Biochemist: Which surface of the target does the binder cover? The target is a flavin reductase family protein from Euryhalocaulis, possibly one domain of it, and the binder is a nanobody.

The target sequence is: MDFTDRDYRDALARYTTGVTVVTAAGEDGGGAGITVNSFSSISLDPPLVSWSLGRDSKRFELFGKADNFAVNVLAHEQEVLAKTMAETTSLDSAAPWEPAKNGAPWILGAVTRLACETYKRVEAGDHVIIIGQVVDYDHRDKPALTYYRSNYGRAESH

The starting nanobody is: QVQLQESGGGLVQAGGSLRLSCAASGSISRIYTMGWYRQAPGKQRELVAAINSNGITEYANSVKGRFTISRDNAANTVYLQMNSLKPEDTAVYYCNVFAQTSGGKYETYWGQGTQVTVSS

Structure prediction before any mutation:
Amino acid sequence: MDFTDRDYRDALARYTTGVTVVTAAGEDGGGAGITVNSFSSISLDPPLVSWSLGRDSKRFELFGKADNFAVNVLAHEQEVLAKTMAETTSLDSAAPWEPAKNGAPWILGAVTRLACETYKRVEAGDHVIIIGQVVDYDHRDKPALTYYRSNYGRAESH
Amino acid sequence: QVQLQESGGGLVQAGGSLRLSCAASGSISRIYTMGWYRQAPGKQRELVAAINSNGITEYANSVKGRFTISRDNAANTVYLQMNSLKPEDTAVYYCNVFAQTSGGKYETYWGQGTQVTVSS
């Protein structure tokens, strides 16, 4: 099959997503994070969510083995944070955070924050789907950050 | 154990300024996030401002442009400069610190609260 990688990625990019930073405690007690736009809700009972982790990610060992993590849905003003955590691991270089109930970092200022225990890992080609069971959450009323055709934007309702 | 010493609250007229400070002391190995939350009567406690050890900040939208958070890492002290105060800023302000103790424990500490009252 001869997809051009760019054209296929361009086709997928037309699906508008939110932007999240998935977080976990780092080795030295500092926070670690990774920007993803693959977050999805799955189930209400039990409360399950998912995201996809690339097997070739430099952060694969940390997030692929994590039993606890958090999902931080970013606010529209958190674009710089999203860009930083796409490229680097250290959350302390990008944002203030506080521990969630499960010890995973909750980023201050995020729209929605989920504390998760890893429920299941599903191999899917060059990615692993990480399914988490939500054990605690909060949210606040702010416009969310969006991602469309490789551009960041702002969610707005009619 | 970690203790927080808050100061700087009080009564001020609308348009005025106050500066809060909070010093952390005790068996501290490392301080991560410092900040302030506030709680007005009948309302939930809300984030006002926070700052991490690298100086990166977060502010509630209601205070952006009027309040400035800063910290002195050597003194384990966080400051909140509150300018252009409004009656809506009236609340008890609580210092909040996330730290690792000398015994390796990771904990969040809260101050006892400092009343700020802004008269019209």

Structural biologist: It covers a target stretch running from a short helix at Asp92 to Ala94, through a loop at Ala95 and Pro96, into a strand at Trp97 to Pro99. Around that lie the target's Asp28 to Gly30, Glu77, Leu108, Gly109 and Lys142. Numbering is sequential along each chain, with no antibody scheme. All structures and outcomes here are model predictions, so experiments might show different binding effects.

Biochemist: Take the nanobody's changes in turn, comparing each candidate with the parent, the best design so far. What comes of valine in place of Ile56 and aspartate in place of Thr57, in CDR2?

Structural biologist: Computed binding goes down sharply, and no reliable pose emerges. Ile56 rests on the target's Ser93 and Ala94, while Thr57 only grazes its Pro96. Valine may be too short to reach the helix, or the added charge may be unwelcome.

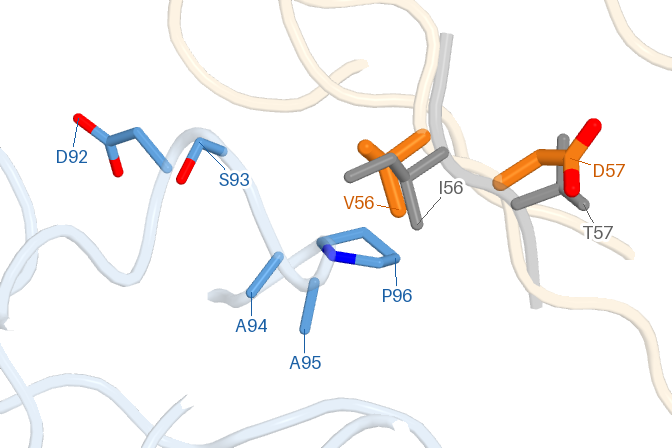
Valine in place of Ile56 and aspartate in place of Thr57 near target Ser93, Ala94 and Pro96, with old side chains gray, new ones orange and target residues blue. These views use one predicted model apiece and draw its polar contacts as dashes; the text goes by what most predictions agree on, which may be fewer bonds.

Biochemist: And valine in place of Arg30 in CDR1, with phenylalanine in place of Asn52 in CDR2?

Structural biologist: That ranks far lower, with no dependable placement. Arg30 forms a salt bridge with the target's Asp28. Asn52 hydrogen bonds to the target backbone at Asp92 and Ala95 and lies against Pro96. Neither hydrophobic replacement can supply those polar interactions.

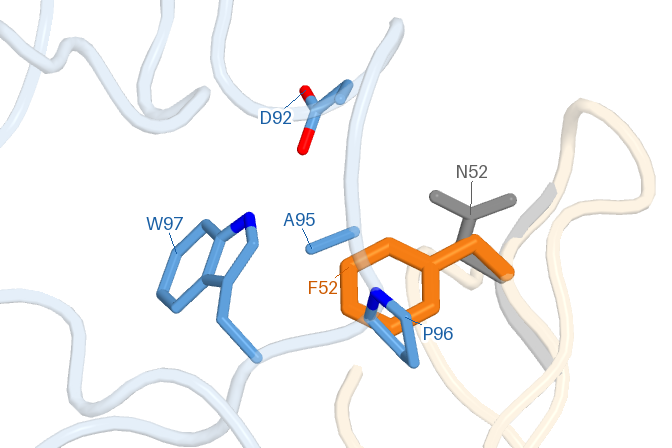
Phenylalanine in place of Asn52, overlaid on the parent's pose, near target Asp92, Ala95 and Pro96.

Biochemist: What about phenylalanine in place of Ala50 and tyrosine in place of Glu58, both in CDR2?

Structural biologist: Computed binding goes a long way down, and the pose is uncertain. Ala50 sits against the target's Pro96, where a ring may not fit. Glu58 lies along the target's Leu108 and Gly109 and pairs with its Lys142, a charge pairing that tyrosine cannot make.

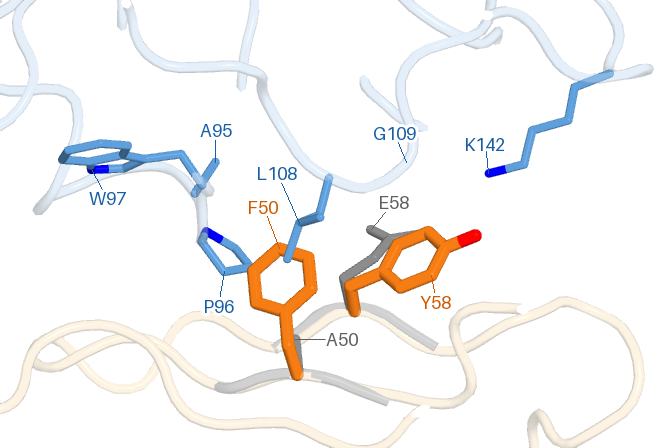
Phenylalanine in place of Ala50 and tyrosine in place of Glu58, overlaid on the parent's pose, near target Pro96, Leu108 and Lys142.

Biochemist: Suppose we have phenylalanine in place of Tyr32 in CDR1, and aspartate in place of Glu58.

Structural biologist: It ranks lower. Tyr32 covers the target's Gly29 and Gly30, whereas phenylalanine meets only Gly29. Aspartate still touches the target's Leu108 but loses Gly109 and the Lys142 salt bridge. Both side chains are shorter, so lost reach is a plausible cause.

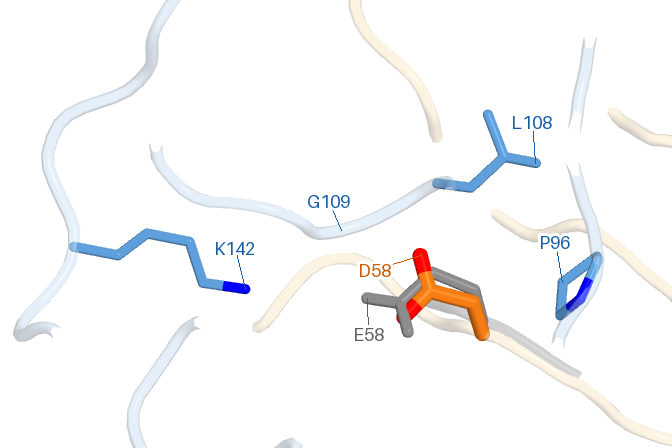
Aspartate in place of Glu58, near target Leu108, Gly109 and Lys142.

Biochemist: How does it fare with glutamine in place of Asn52 and leucine in place of Ile56?

Structural biologist: It ranks much lower and has no trustworthy pose. The chemistry is conserved, but the shapes differ. Glutamine may carry its amide past the target backbone at Asp92 and Ala95, and leucine's different branching may fit Ser93 and Ala94 less well.

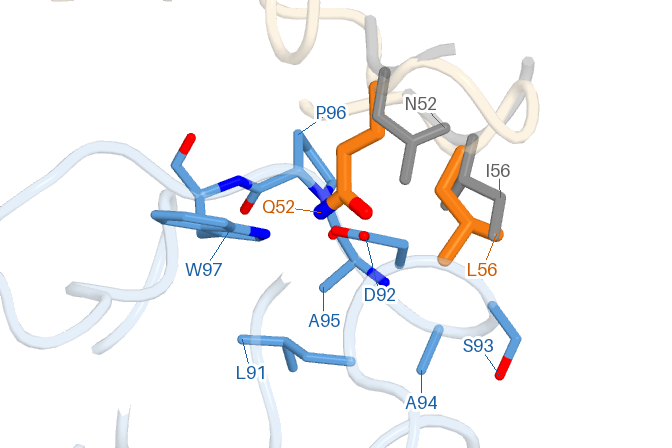
Glutamine in place of Asn52 and leucine in place of Ile56, overlaid on the parent's pose, beside target Asp92 to Pro96.

Biochemist: What if aspartate in place of Glu58 comes with serine in place of Thr108, in CDR3?

Structural biologist: Down goes computed binding, steeply, with no settled pose. The shorter acid again risks Glu58's contacts, but the nanobody's Thr108 only brushes the target's Pro99. The contacts don't explain why this pair fares worse than the previous aspartate candidate.

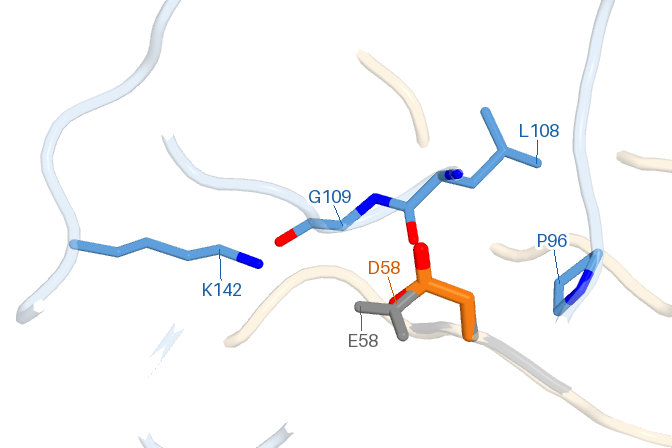
Aspartate in place of Glu58, overlaid on the parent's pose, near target Leu108, Gly109 and Lys142.

Biochemist: Consider asparagine in place of Arg30, with methionine in place of Phe98 in CDR3.

Structural biologist: This candidate ranks lower. The salt bridge to the target's Asp28 goes, and asparagine finds no lasting partner. Methionine keeps phenylalanine's contacts with the target's Trp97 and Pro99 and adds Glu98, while the nanobody's Tyr32 now touches target Asp92. The lost charge pair may outweigh those gains, though neither change is isolated.

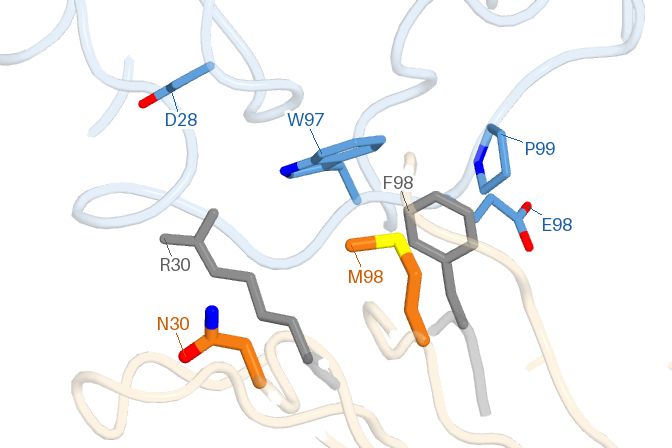
Methionine in place of Phe98 and asparagine in place of Arg30, with target Asp28 and Trp97 to Pro99.

Biochemist: And valine in place of Thr57, with tryptophan in place of Phe98?

Structural biologist: Computed binding goes down. Valine skims the target's Pro96 as threonine does, and tryptophan meets the same Trp97 and Pro99 as phenylalanine, so the extra bulk finds no new partner. Elsewhere, the nanobody's Tyr32 gains a hydrogen bond to the backbone of target Asp28, while its Lys64 loses a salt bridge to target Glu77, which may contribute.

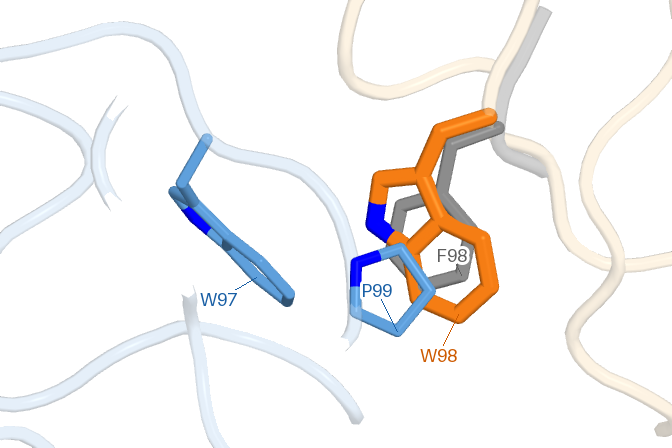
Tryptophan in place of Phe98, beside target Trp97 and Pro99.

Biochemist: What happens with glycine in place of Asn52, and phenylalanine in place of Tyr106 in CDR3?

Structural biologist: It ranks well below the parent, without a credible pose. Glycine has no side chain to bond with the target backbone at Asp92 and Ala95, and it may loosen CDR2. Phenylalanine keeps the ring that Tyr106 lays on the target's Gly29, so I suspect the glycine more.

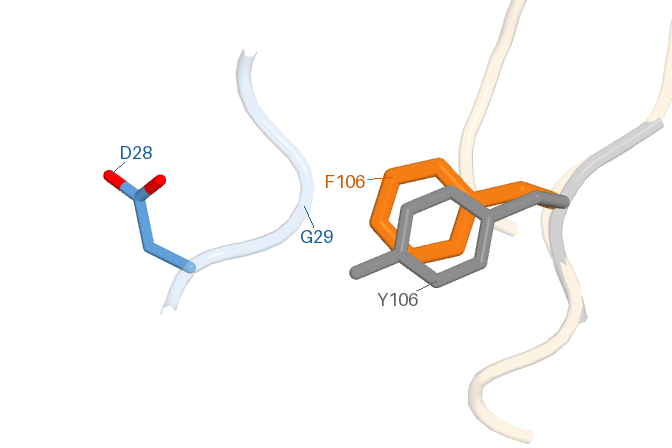
Phenylalanine in place of Tyr106, overlaid on the parent's pose, near target Asp28 and Gly29.

Biochemist: How about lysine in place of Glu58 and leucine in place of Tyr106?

Structural biologist: Computed binding goes far down, and the nanobody cannot be placed reliably. Lysine would put a positive charge near the target's Lys142, where glutamate offers a negative one. Leucine also removes the flat ring lying on the target's Gly29.

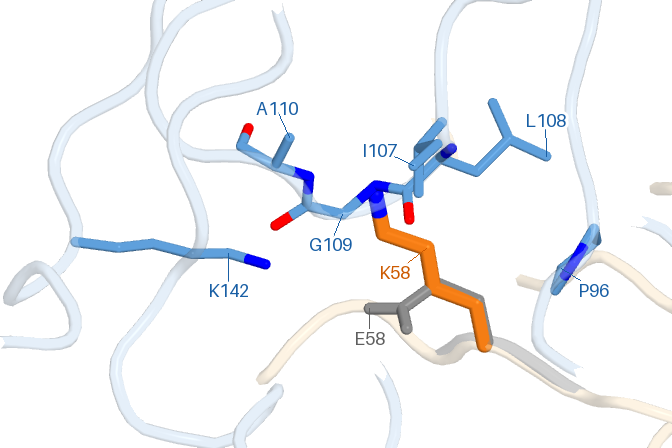
Lysine in place of Glu58, overlaid on the parent's pose, near target Leu108, Gly109 and Lys142.

Biochemist: What of lysine in place of Asn54 and arginine in place of Ile56, both in CDR2?

Structural biologist: The pair ranks far lower, with the pose unresolved. Asn54 hydrogen bonds to the backbone of target Asp92, and Ile56 gives the neighboring Ser93 and Ala94 a compact nonpolar partner. A long, charged arginine may suit that spot poorly, but this candidate cannot separate the two changes.

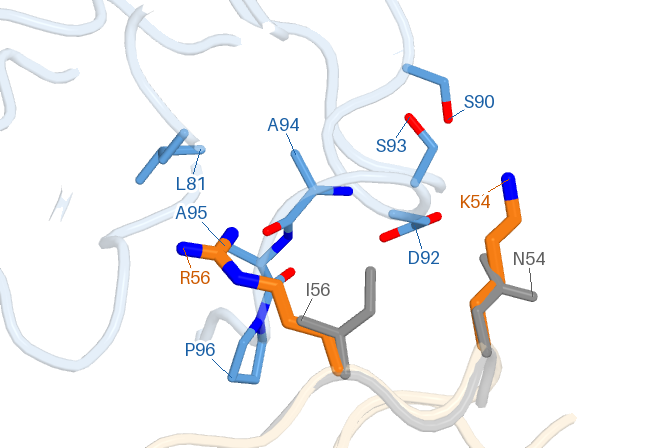
Lysine in place of Asn54 and arginine in place of Ile56, overlaid on the parent's pose, near target Asp92 to Ala94.

Biochemist: Now take tryptophan in place of Tyr32 and leucine in place of Ala50.

Structural biologist: Computed binding goes down heavily, and no convincing pose appears. Both changes add bulk where the parent already touches the target, Tyr32 at Gly29 and Gly30, and Ala50 at Pro96. Crowding is a reasonable guess.

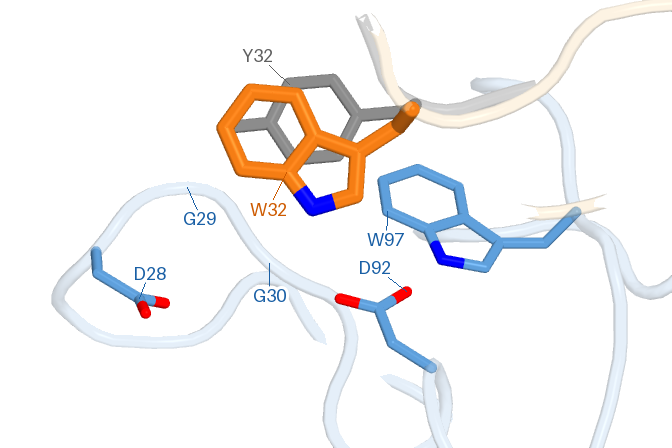
Tryptophan in place of Tyr32, overlaid on the parent's pose, near target Gly29, Gly30 and Asp92.

Biochemist: And serine in place of Asn52, with tyrosine in place of Ile56?

Structural biologist: That one ranks lower. Serine stays against the target's Pro96 but loses the backbone hydrogen bonds, probably for lack of reach. Tyrosine keeps the target's Ala94 and gives up Ser93. New contacts from the nanobody's Thr33 to target Pro96, and from its Asn54 to target Ser93, apparently don't compensate.

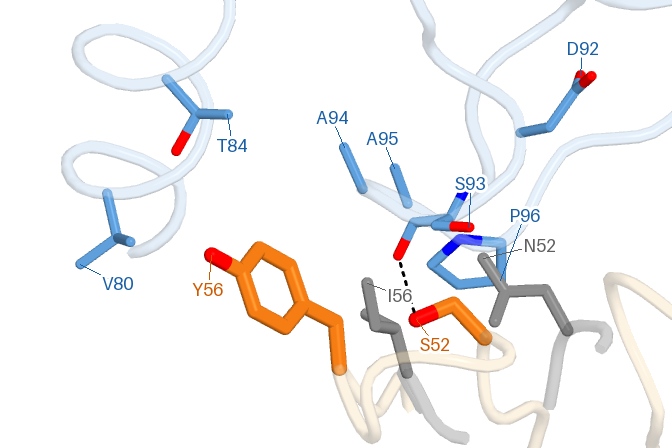
Serine in place of Asn52 and tyrosine in place of Ile56, beside target Asp92 to Pro96.

Biochemist: What about asparagine in place of Tyr32, with valine in place of Glu107 in CDR3?

Structural biologist: Computed binding goes up, and this becomes the parent, carrying both changes forward. The nanobody's residue 32 trades its contact with the target's Gly29 and Gly30 for a hydrogen bond to Asp92, whose carboxylate suits an amide donor. The nanobody's Leu47 also meets target Leu108, although its Glu58 loses the salt bridge to target Lys142. Position 107 has no persistent target contact before or after. The new hydrogen bond is a tempting explanation, but removing a negative charge near an acidic surface could also help.

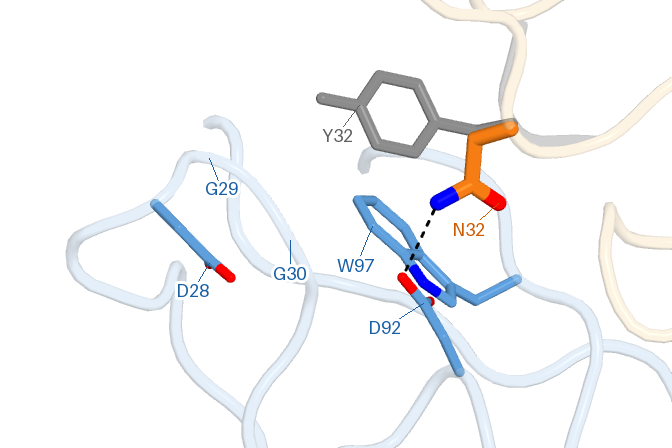
Asparagine in place of Tyr32, near target Gly29, Gly30 and Asp92.

Biochemist: On that parent, what comes of asparagine in place of Thr33 in CDR1, and aspartate in place of Glu58?

Structural biologist: It ranks much lower. Thr33 hydrogen bonds to the backbone of target Trp97, whereas asparagine just leans on Pro96. Aspartate keeps the target's Leu108, bonds to its Gly109 backbone and forms a salt bridge with its Arg140. The nanobody's Arg30 pairs with target Asp92, and its Asn32 switches from the Asp92 side chain to the backbone there and at Trp97. Meanwhile, the nanobody's Leu47 loses target Leu108, and its Asn54 loses the bond to target Asp92. Plenty of new polar contacts form, yet the rearranged interface seems to fit less well.

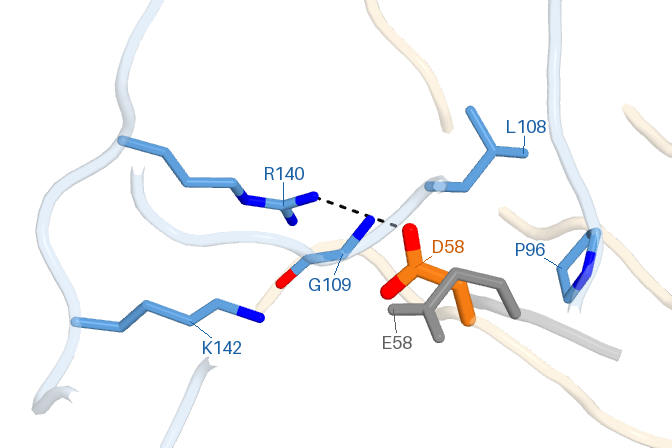
Aspartate in place of Glu58, near target Leu108, Gly109 and Arg140.

Biochemist: And lysine in place of Asn54, with valine in place of Phe98?

Structural biologist: Computed binding goes up greatly, and both changes stay. Lysine gives up the backbone hydrogen bond and hardly reaches the target's Asp92. Valine keeps the target's Pro99 and exchanges Trp97 for Glu98. The nanobody's Tyr106 now lies against target Trp97, perhaps because the smaller valine leaves room, and its Asn61 hydrogen bonds to target Glu77. Lysine's charge may also suit the acidic surface, so neither change can claim the gain alone. Its presence here suggests that arginine at 56 was the bigger problem earlier, though the parent differs.

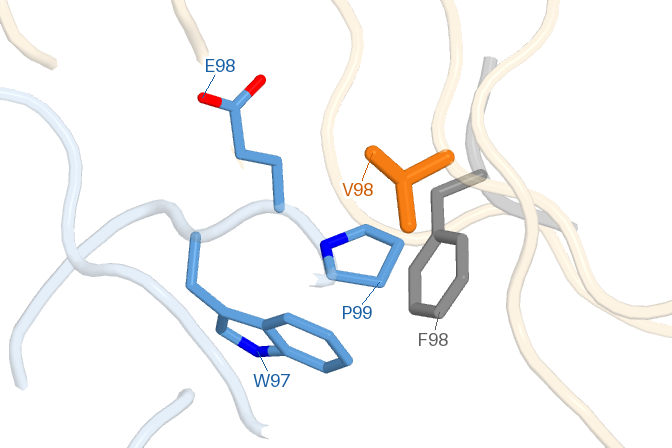
Valine in place of Phe98, beside target Trp97, Glu98 and Pro99.

Biochemist: Which design is best overall?

Structural biologist: That last candidate, with Asn32, Lys54, Val98 and Val107. It ranks far higher than the start, and its interface is predicted with confidence.

Its sequence is: QVQLQESGGGLVQAGGSLRLSCAASGSISRINTMGWYRQAPGKQRELVAAINSKGITEYANSVKGRFTISRDNAANTVYLQMNSLKPEDTAVYYCNVVAQTSGGKYVTYWGQGTQVTVSS

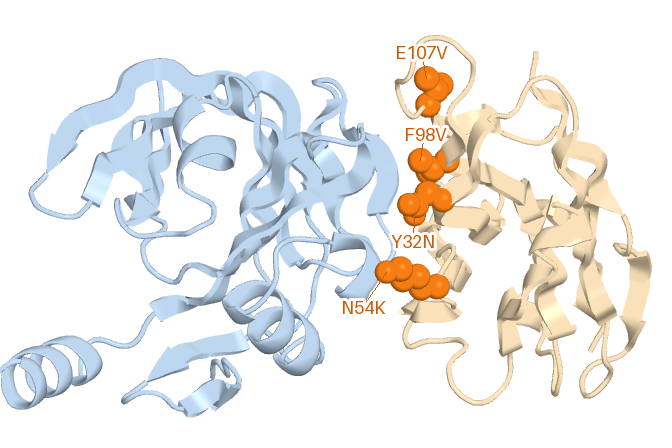
The whole final complex, with the target pale blue, the nanobody pale orange and side chains that differ from the start as orange spheres.

Biochemist: So what does this target want from a binder?

Structural biologist: The predictions favor short polar side chains and compact nonpolar ones along the target's Asp92 to Pro99. For hydrogen bonds, the nanobody uses Asn52 to the target backbone at Asp92 and Ala95, Thr33 to the backbone at Trp97, and Asn32 to the Asp92 side chain. Its framework adds Tyr37 to target Glu98 and Asn61 to target Glu77.

For packing, the predictions favor a small Ala50 on target Pro96, a branched Ile56 on target Ser93 and Ala94, and a compact Val98 on target Glu98 and Pro99. The ring of the nanobody's Tyr106 meets target Gly29 and Trp97, while its Leu47 and the full length of Glu58 meet target Leu108.

They argue against adding bulk at the nanobody's position 50, replacing Asn52 or Ile56, and shortening Glu58 or reversing its charge. Since every candidate carries a pair of changes, these preferences for individual positions remain inferences.